# Nanobody changes at the helical face of an acyl carrier protein

The target is an acyl carrier protein from Paenibacillus. The binding site spans helices and neighbouring loop residues.

Target sequence: MELSKENIKQLISNVIEVTGEEGADTPLVIGDDVPLDTLGLDSMSFIRLILAIEQAFGIEFADEALMMENFETVNKIVEHVAKVTMVQPSP

Starting nanobody: QVQLQESGGGLVQAGGSLRLSCAASGSTPRLWIMGWYRQAPGKQRELVAHSILRLMTKYADSVKGRFTISRDNAKNTVYLQMNSLKPEDTAVYYCNAQTFTARGIEGSYWGQGTQVTVSS

The two are predicted to dock like this:
Amino acid sequence: MELSKENIKQLISNVIEVTGEEGADTPLVIGDDVPLDTLGLDSMSFIRLILAIEQAFGIEFADEALMMENFETVNKIVEHVAKVTMVQPSP
Amino acid sequence: QVQLQESGGGLVQAGGSLRLSCAASGSTPRLWIMGWYRQAPGKQRELVAHSILRLMTKYADSVKGRFTISRDNAKNTVYLQMNSLKPEDTAVYYCNAQTFTARGIEGSYWGQGTQVTVSS
Repeated sequence: MELSKENIKQLISNVIEVTGEEGADTPLVIGDDVPLDTLGLDSMSFIRLILAIEQAFGIEFADEALMMENFETVNKIVEHVAKVTMVQPSP
Repeated sequence: QVQLQESGGGLVQAGGSLRLSCAASGSTPRLWIMGWYRQAPGKQRELVAHSILRLMTKYADSVKGRFTISRDNAKNTVYLQMNSLKPEDTAVYYCNAQTFTARGIEGSYWGQGTQVTVSS
């Protein structure tokens, strides 16, 4: 998957839809610096989001990177994926 | 498959302390949730504490301030430090570990339990 704010927001929206009450067909407006826990994501939703990101970009986060401050906002997620992707693509 | 081995249970006087350990072995690369449940005679198994990686911890109200859960992810081991033990803490303590895929829970694994007995 191409790394972009839009694609990260799509992954977040997919997680909300899976846990979701309503609005499966309604677009969500997710701010770039809005704390994601304010969107009603619980701990299971964050697990699903982290796993979806790893699968979409073919990466594995280090255990020290699996903390709330690194997945707090769209911008922080993009920054971390960019950092991991730059370290991993060697062959 | 994941195998869980508890240790550290025993008999202790009220007010005392015990530290439980649970070591995971097997082929799973990541245990997202590790924690402790307990079951007293004639009661249902209840959550004592669990840790979701380094993201969050949760404790039963009855143990808050007395018990502390910690993890060593490099060893796939979870610990429960139990202080200020009371007779009502007497139970079999079970370790639990859970694995996940992007689609949900992949597995939930249980140890065989370790007895904790707190005498007056």

Residues are numbered sequentially along each chain, not by an antibody scheme. All structures and binding effects are computed, and only experiments could confirm them.

At the start, binder Arg30 in CDR1 forms a salt bridge with target Glu54, hydrogen-bonds to the target's Phe61 backbone and rests against its Leu66. Binder Trp32 covers target Ile47, Ile50 and Leu51. CDR2 meets target Ser43, Ile47, Leu66, Met67 and Met68, while Phe100 in CDR3 lies on target Met44 and Ile47. Each mutant is made from, and compared with, the best design so far, called the template.

## Position 30 and the surrounding loops

Binding after R30S/F100L is predicted to be weaker. Serine is too short and lacks the charge to replace the salt bridge to target Glu54, and leucine offers target Met44 and Ile47 less surface. Either loss could matter, but the mutant cannot be placed reliably on the target.

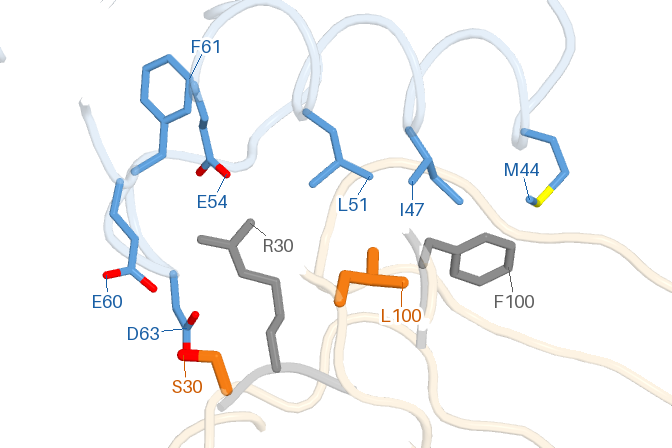
R30S/F100L near target Met44, Ile47 and Glu54, with old side chains gray, new ones orange and target residues blue. Here and below, any dashes link polar atoms that lie close in one sampled model; the text goes by what most predictions agree on, which may be fewer bonds.

Status of R30M/I52L: predicted affinity stays near that of the template, which is kept. Binder Met30 trades arginine's polar bonds for packing against target Asp63 alongside Leu66, and binder Leu52 reaches target Ser43 as well as Ile47. Binder Ile33 also meets target Ile47, and binder His50 hydrogen-bonds to target Ser43. These gains may offset the lost salt bridge.

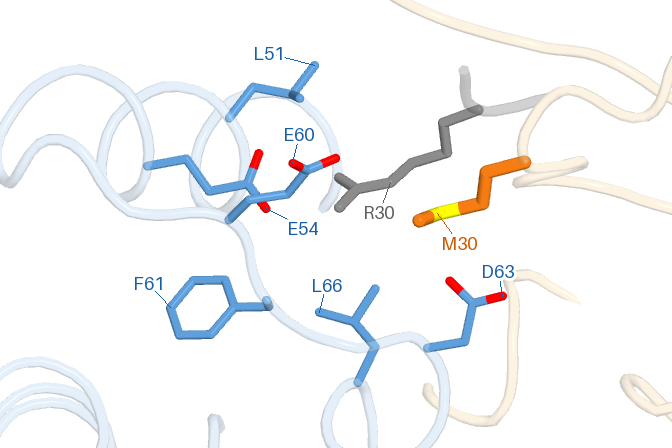
R30M beside target Glu54, Asp63 and Leu66.

Following R30G/T101K, modelled binding to the target is reduced. Glycine removes the side chain that pairs with target Glu54, while lysine brings charge to a CDR3 position that grazes target Leu51. Both are plausible costs, though the pose is uncertain.

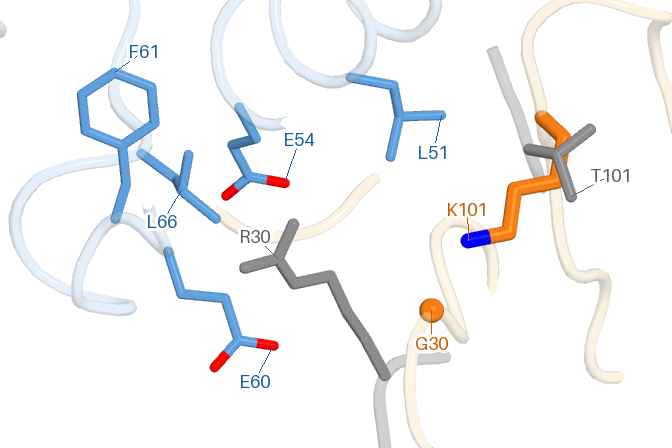
R30G/T101K laid onto the template's pose, near target Leu51 and Glu54.

## The edges of CDR1 and CDR3

Binding after I33M is expected to be about the same. Neither side chain holds a steady target contact at this CDR1 position, which may explain the tolerance.

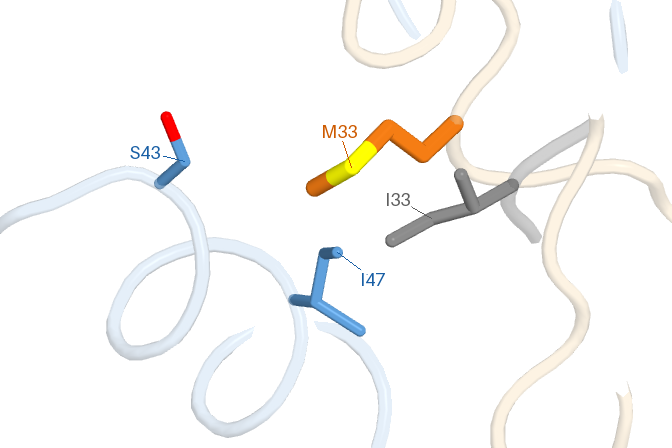
I33M near target Ser43 and Ile47.

Status of I33M/T101I: computed affinity is roughly retained. Isoleucine is more hydrophobic than the threonine that brushes target Leu51, but no dependable pose shows whether it touches the target. The starting design remains the template.

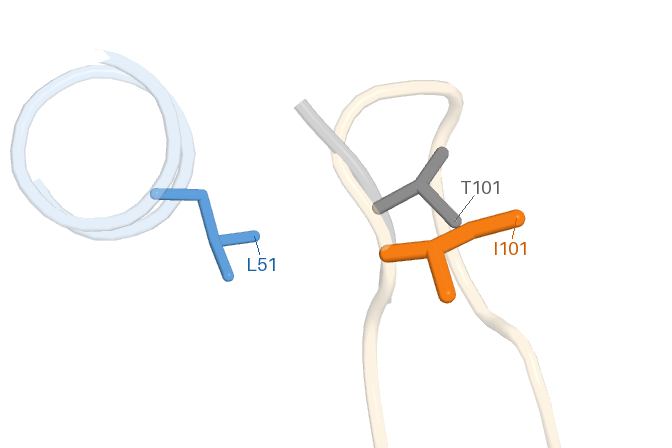
T101I near target Leu51.

## CDR2 and CDR1 around target Leu66

Following R54L/I105T, predicted binding is enhanced, and the mutant becomes the template. Binder Arg54 only skims target Glu64, Leu66 and Met67, whereas leucine settles against the two hydrophobic residues. Binder Arg30 gains a salt bridge to target Glu60, and binder Trp32 and Ile33 pick up target Leu66 and Ile47, respectively. Position 105 in CDR3 has no steady contact either way, but its contribution cannot be separated from the leucine's.

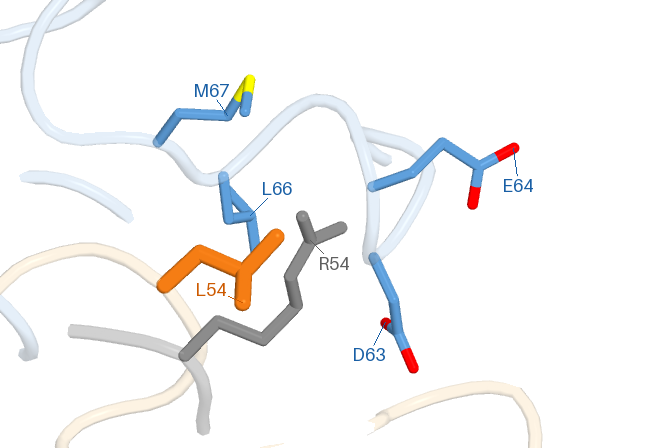
R54L beside target Glu64, Leu66 and Met67.

Binding after W32D/L55W is modelled as weaker. Aspartate puts a charge where binder Trp32 covers a hydrophobic patch, and tryptophan adds bulk where binder Leu55 fits against target Met67 and Met68. Lost packing or crowding could be responsible, and the pose is too uncertain to tell.

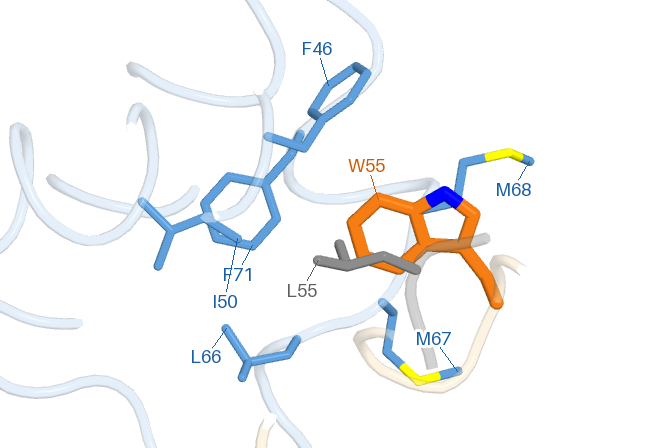
L55W near target Phe46, Met67 and Met68.

Status of L54R/G107Y: predicted affinity is about level with the template, which stays. The restored binder Arg54 touches target Met67 but gives up Leu66, and binder Arg30 loses its bridge to target Glu60. Position 107 in CDR3 makes no lasting contact before or after. This cautions against crediting the earlier gain to leucine alone.

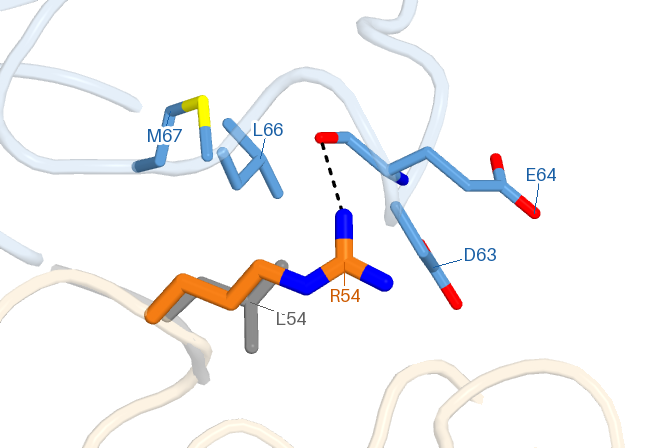
L54R beside target Leu66 and Met67.

Following R30I, computed binding is greatly reduced. In the template, binder Arg30 bridges to target Glu54, Glu60 and Asp63 and hydrogen-bonds to the target's Phe61 backbone. Isoleucine can make none of these bonds, and no reliable pose emerges. This single change suggests that a long, positive side chain suits the acidic cluster far better than a short, branched one.

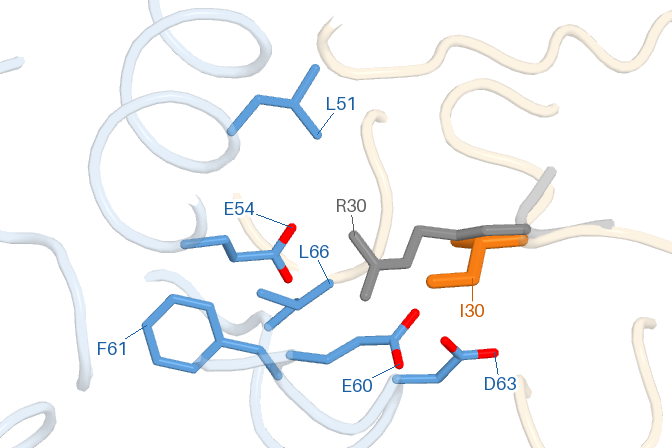
R30I near target Glu54, Glu60 and Asp63.

Binding after T28G/L54G is predicted to be about the same, and neither change is kept. Binder position 28 has no steady contact in either form. Binder Gly54 replaces side-chain packing with a backbone-to-backbone hydrogen bond to target Leu66. That bond may compensate, even though binder Arg30 loses its bridge to target Glu60.

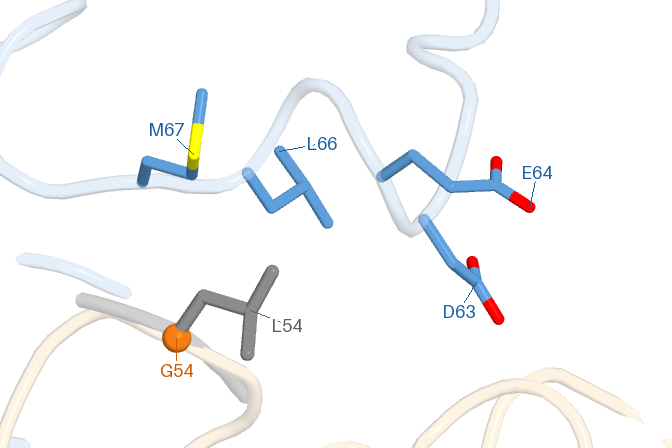
L54G beside target Leu66 and Met67.

Status of R30G/L54P: modelled affinity falls far below the template's. Glycine abandons the target's acidic cluster, while proline constrains the CDR2 backbone beside target Leu66 and removes a hydrogen-bond donor. The pose is unresolved, and both changes may contribute.

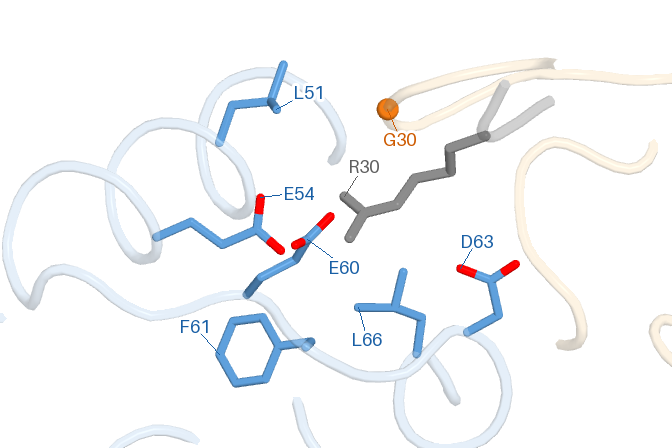
R30G laid onto the template's pose, near target Glu54, Glu60 and Asp63.

Following W32I/L54Y, binding is expected to be reduced. Isoleucine offers less surface than tryptophan to target Ile47, Ile50, Leu51 and Leu66, and tyrosine may fit poorly beside target Met67. Without a trustworthy pose, both explanations are tentative.

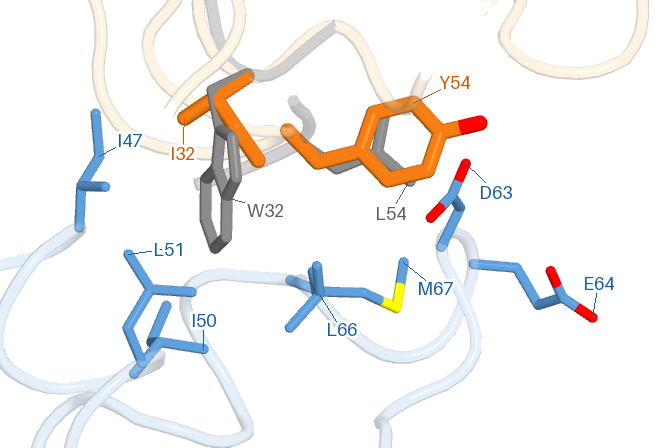
W32I/L54Y laid onto the template's pose, near target Ile47, Ile50, Leu66 and Met67.

## CDR1 on either side of position 30

Binding after P29I is predicted to be much stronger, and the change joins the template. Neither residue steadily touches the target, so the effect appears indirect: removing proline may let CDR1 reshape. Binder Leu31 gains target Leu51, binder Leu53 gains target Phe46, and binder Arg30 shifts its packing from target Leu66 to Glu60. Meanwhile, binder Trp32 leaves target Ile47 and Ile50.

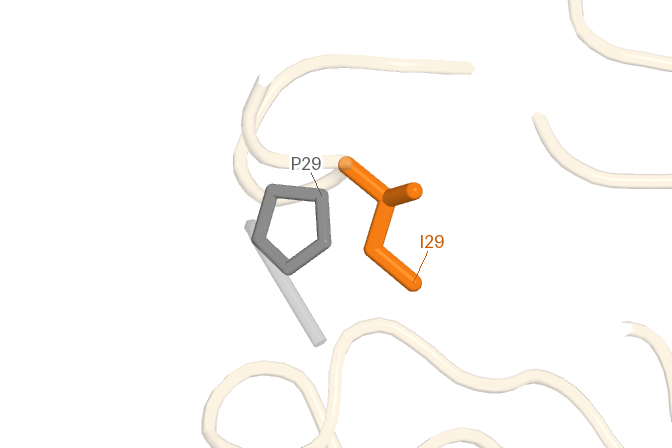
P29I, with no target residue close enough to draw.

Status of L31V: computed affinity drops sharply from the template's. Binder Leu31 lies against target Ile50 and Leu51, but valine, one carbon shorter, holds neither. Binder Trp32 returns to target Ile47 and Ile50, and binder Leu53 loses target Phe46 and Ile47. Much of the preceding rearrangement reverses, suggesting that it depends on leucine's reach.

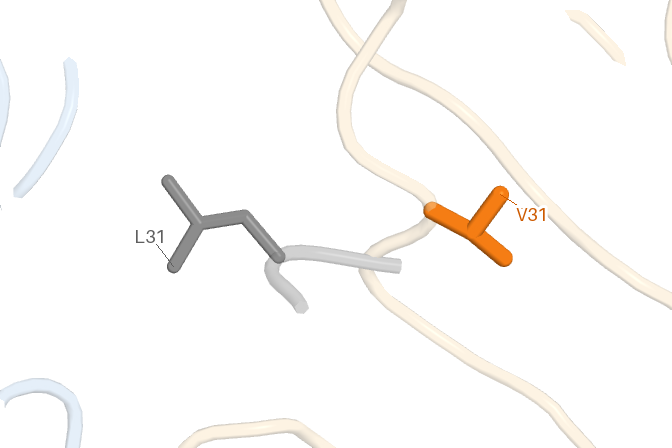
L31V, with the old binder laid onto the new pose and no target residue close enough to draw.

## Charged positions across the loops

Following K58E/R103S, modelled binding is enhanced, and both changes are carried forward. Position 58 in CDR2 has no steady contact before or after. Binder Arg103 grazes target Val18 and Arg48, while serine grazes only Arg48. These contacts do not explain the gain, though lowering positive charge might ease repulsion from target Arg48.

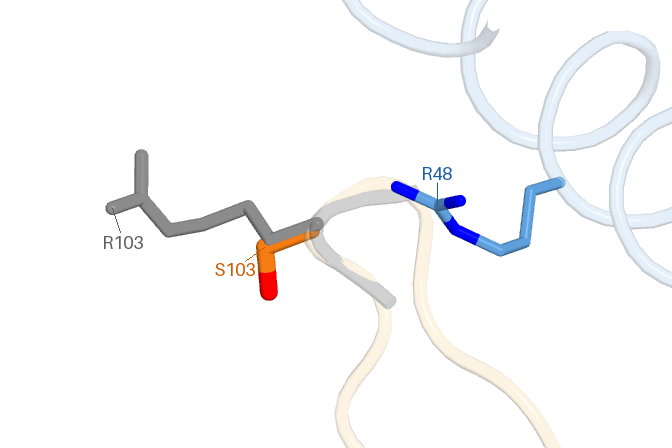
R103S near target Arg48.

Binding after R30E/L54I is predicted to be much weaker, with no dependable pose. Glutamate would face target Glu54, Glu60 and Asp63, making repulsion a likely cause. Binder Leu54 now lies against target Asp63 and Glu64, where isoleucine's different branching may also carry a cost.

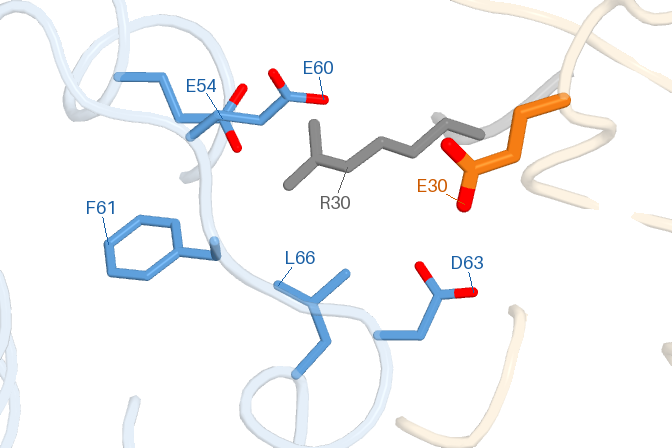
R30E near target Glu54, Glu60 and Asp63.

## The whole interface

The best design carries P29I/R54L/K58E/R103S/I105T. It is predicted to bind far better than the start, with moderate confidence in its modelled interface.

Final sequence: QVQLQESGGGLVQAGGSLRLSCAASGSTIRLWIMGWYRQAPGKQRELVAHSILLLMTEYADSVKGRFTISRDNAKNTVYLQMNSLKPEDTAVYYCNAQTFTASGTEGSYWGQGTQVTVSS

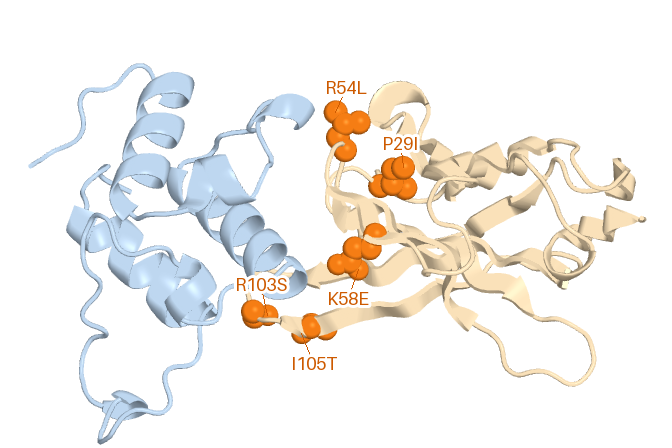
The final complex, with the target pale blue, the binder pale orange and side chains that differ from the start as orange spheres.

The predictions favor arginine at binder position 30, facing target Glu54, Glu60, Asp63 and the Phe61 backbone. Methionine is tolerated alongside I52L in the starting design, but every mutant with a small, branched or acidic residue there fares worse.

They also favor hydrophobic cover of the target's helical face: leucine at binder position 31 to reach target Ile50 and Leu51, with isoleucine rather than proline at binder position 29. Binder Leu53, Leu55 and Met56 together cover target Phe46, Leu66, Met67 and Met68, and binder Phe100 covers target Met44 and Ile47. Binder position 54 is more forgiving, accepting leucine, arginine or glycine in the combinations tried. At the periphery, binder Glu58 and Ser103 are favored as a pair.

The predictions argue against shortening binder Leu31 or placing negative charge by the acidic cluster. They also suggest caution in replacing binder Trp32, although that evidence comes from double mutants made before the CDR1 contacts shift.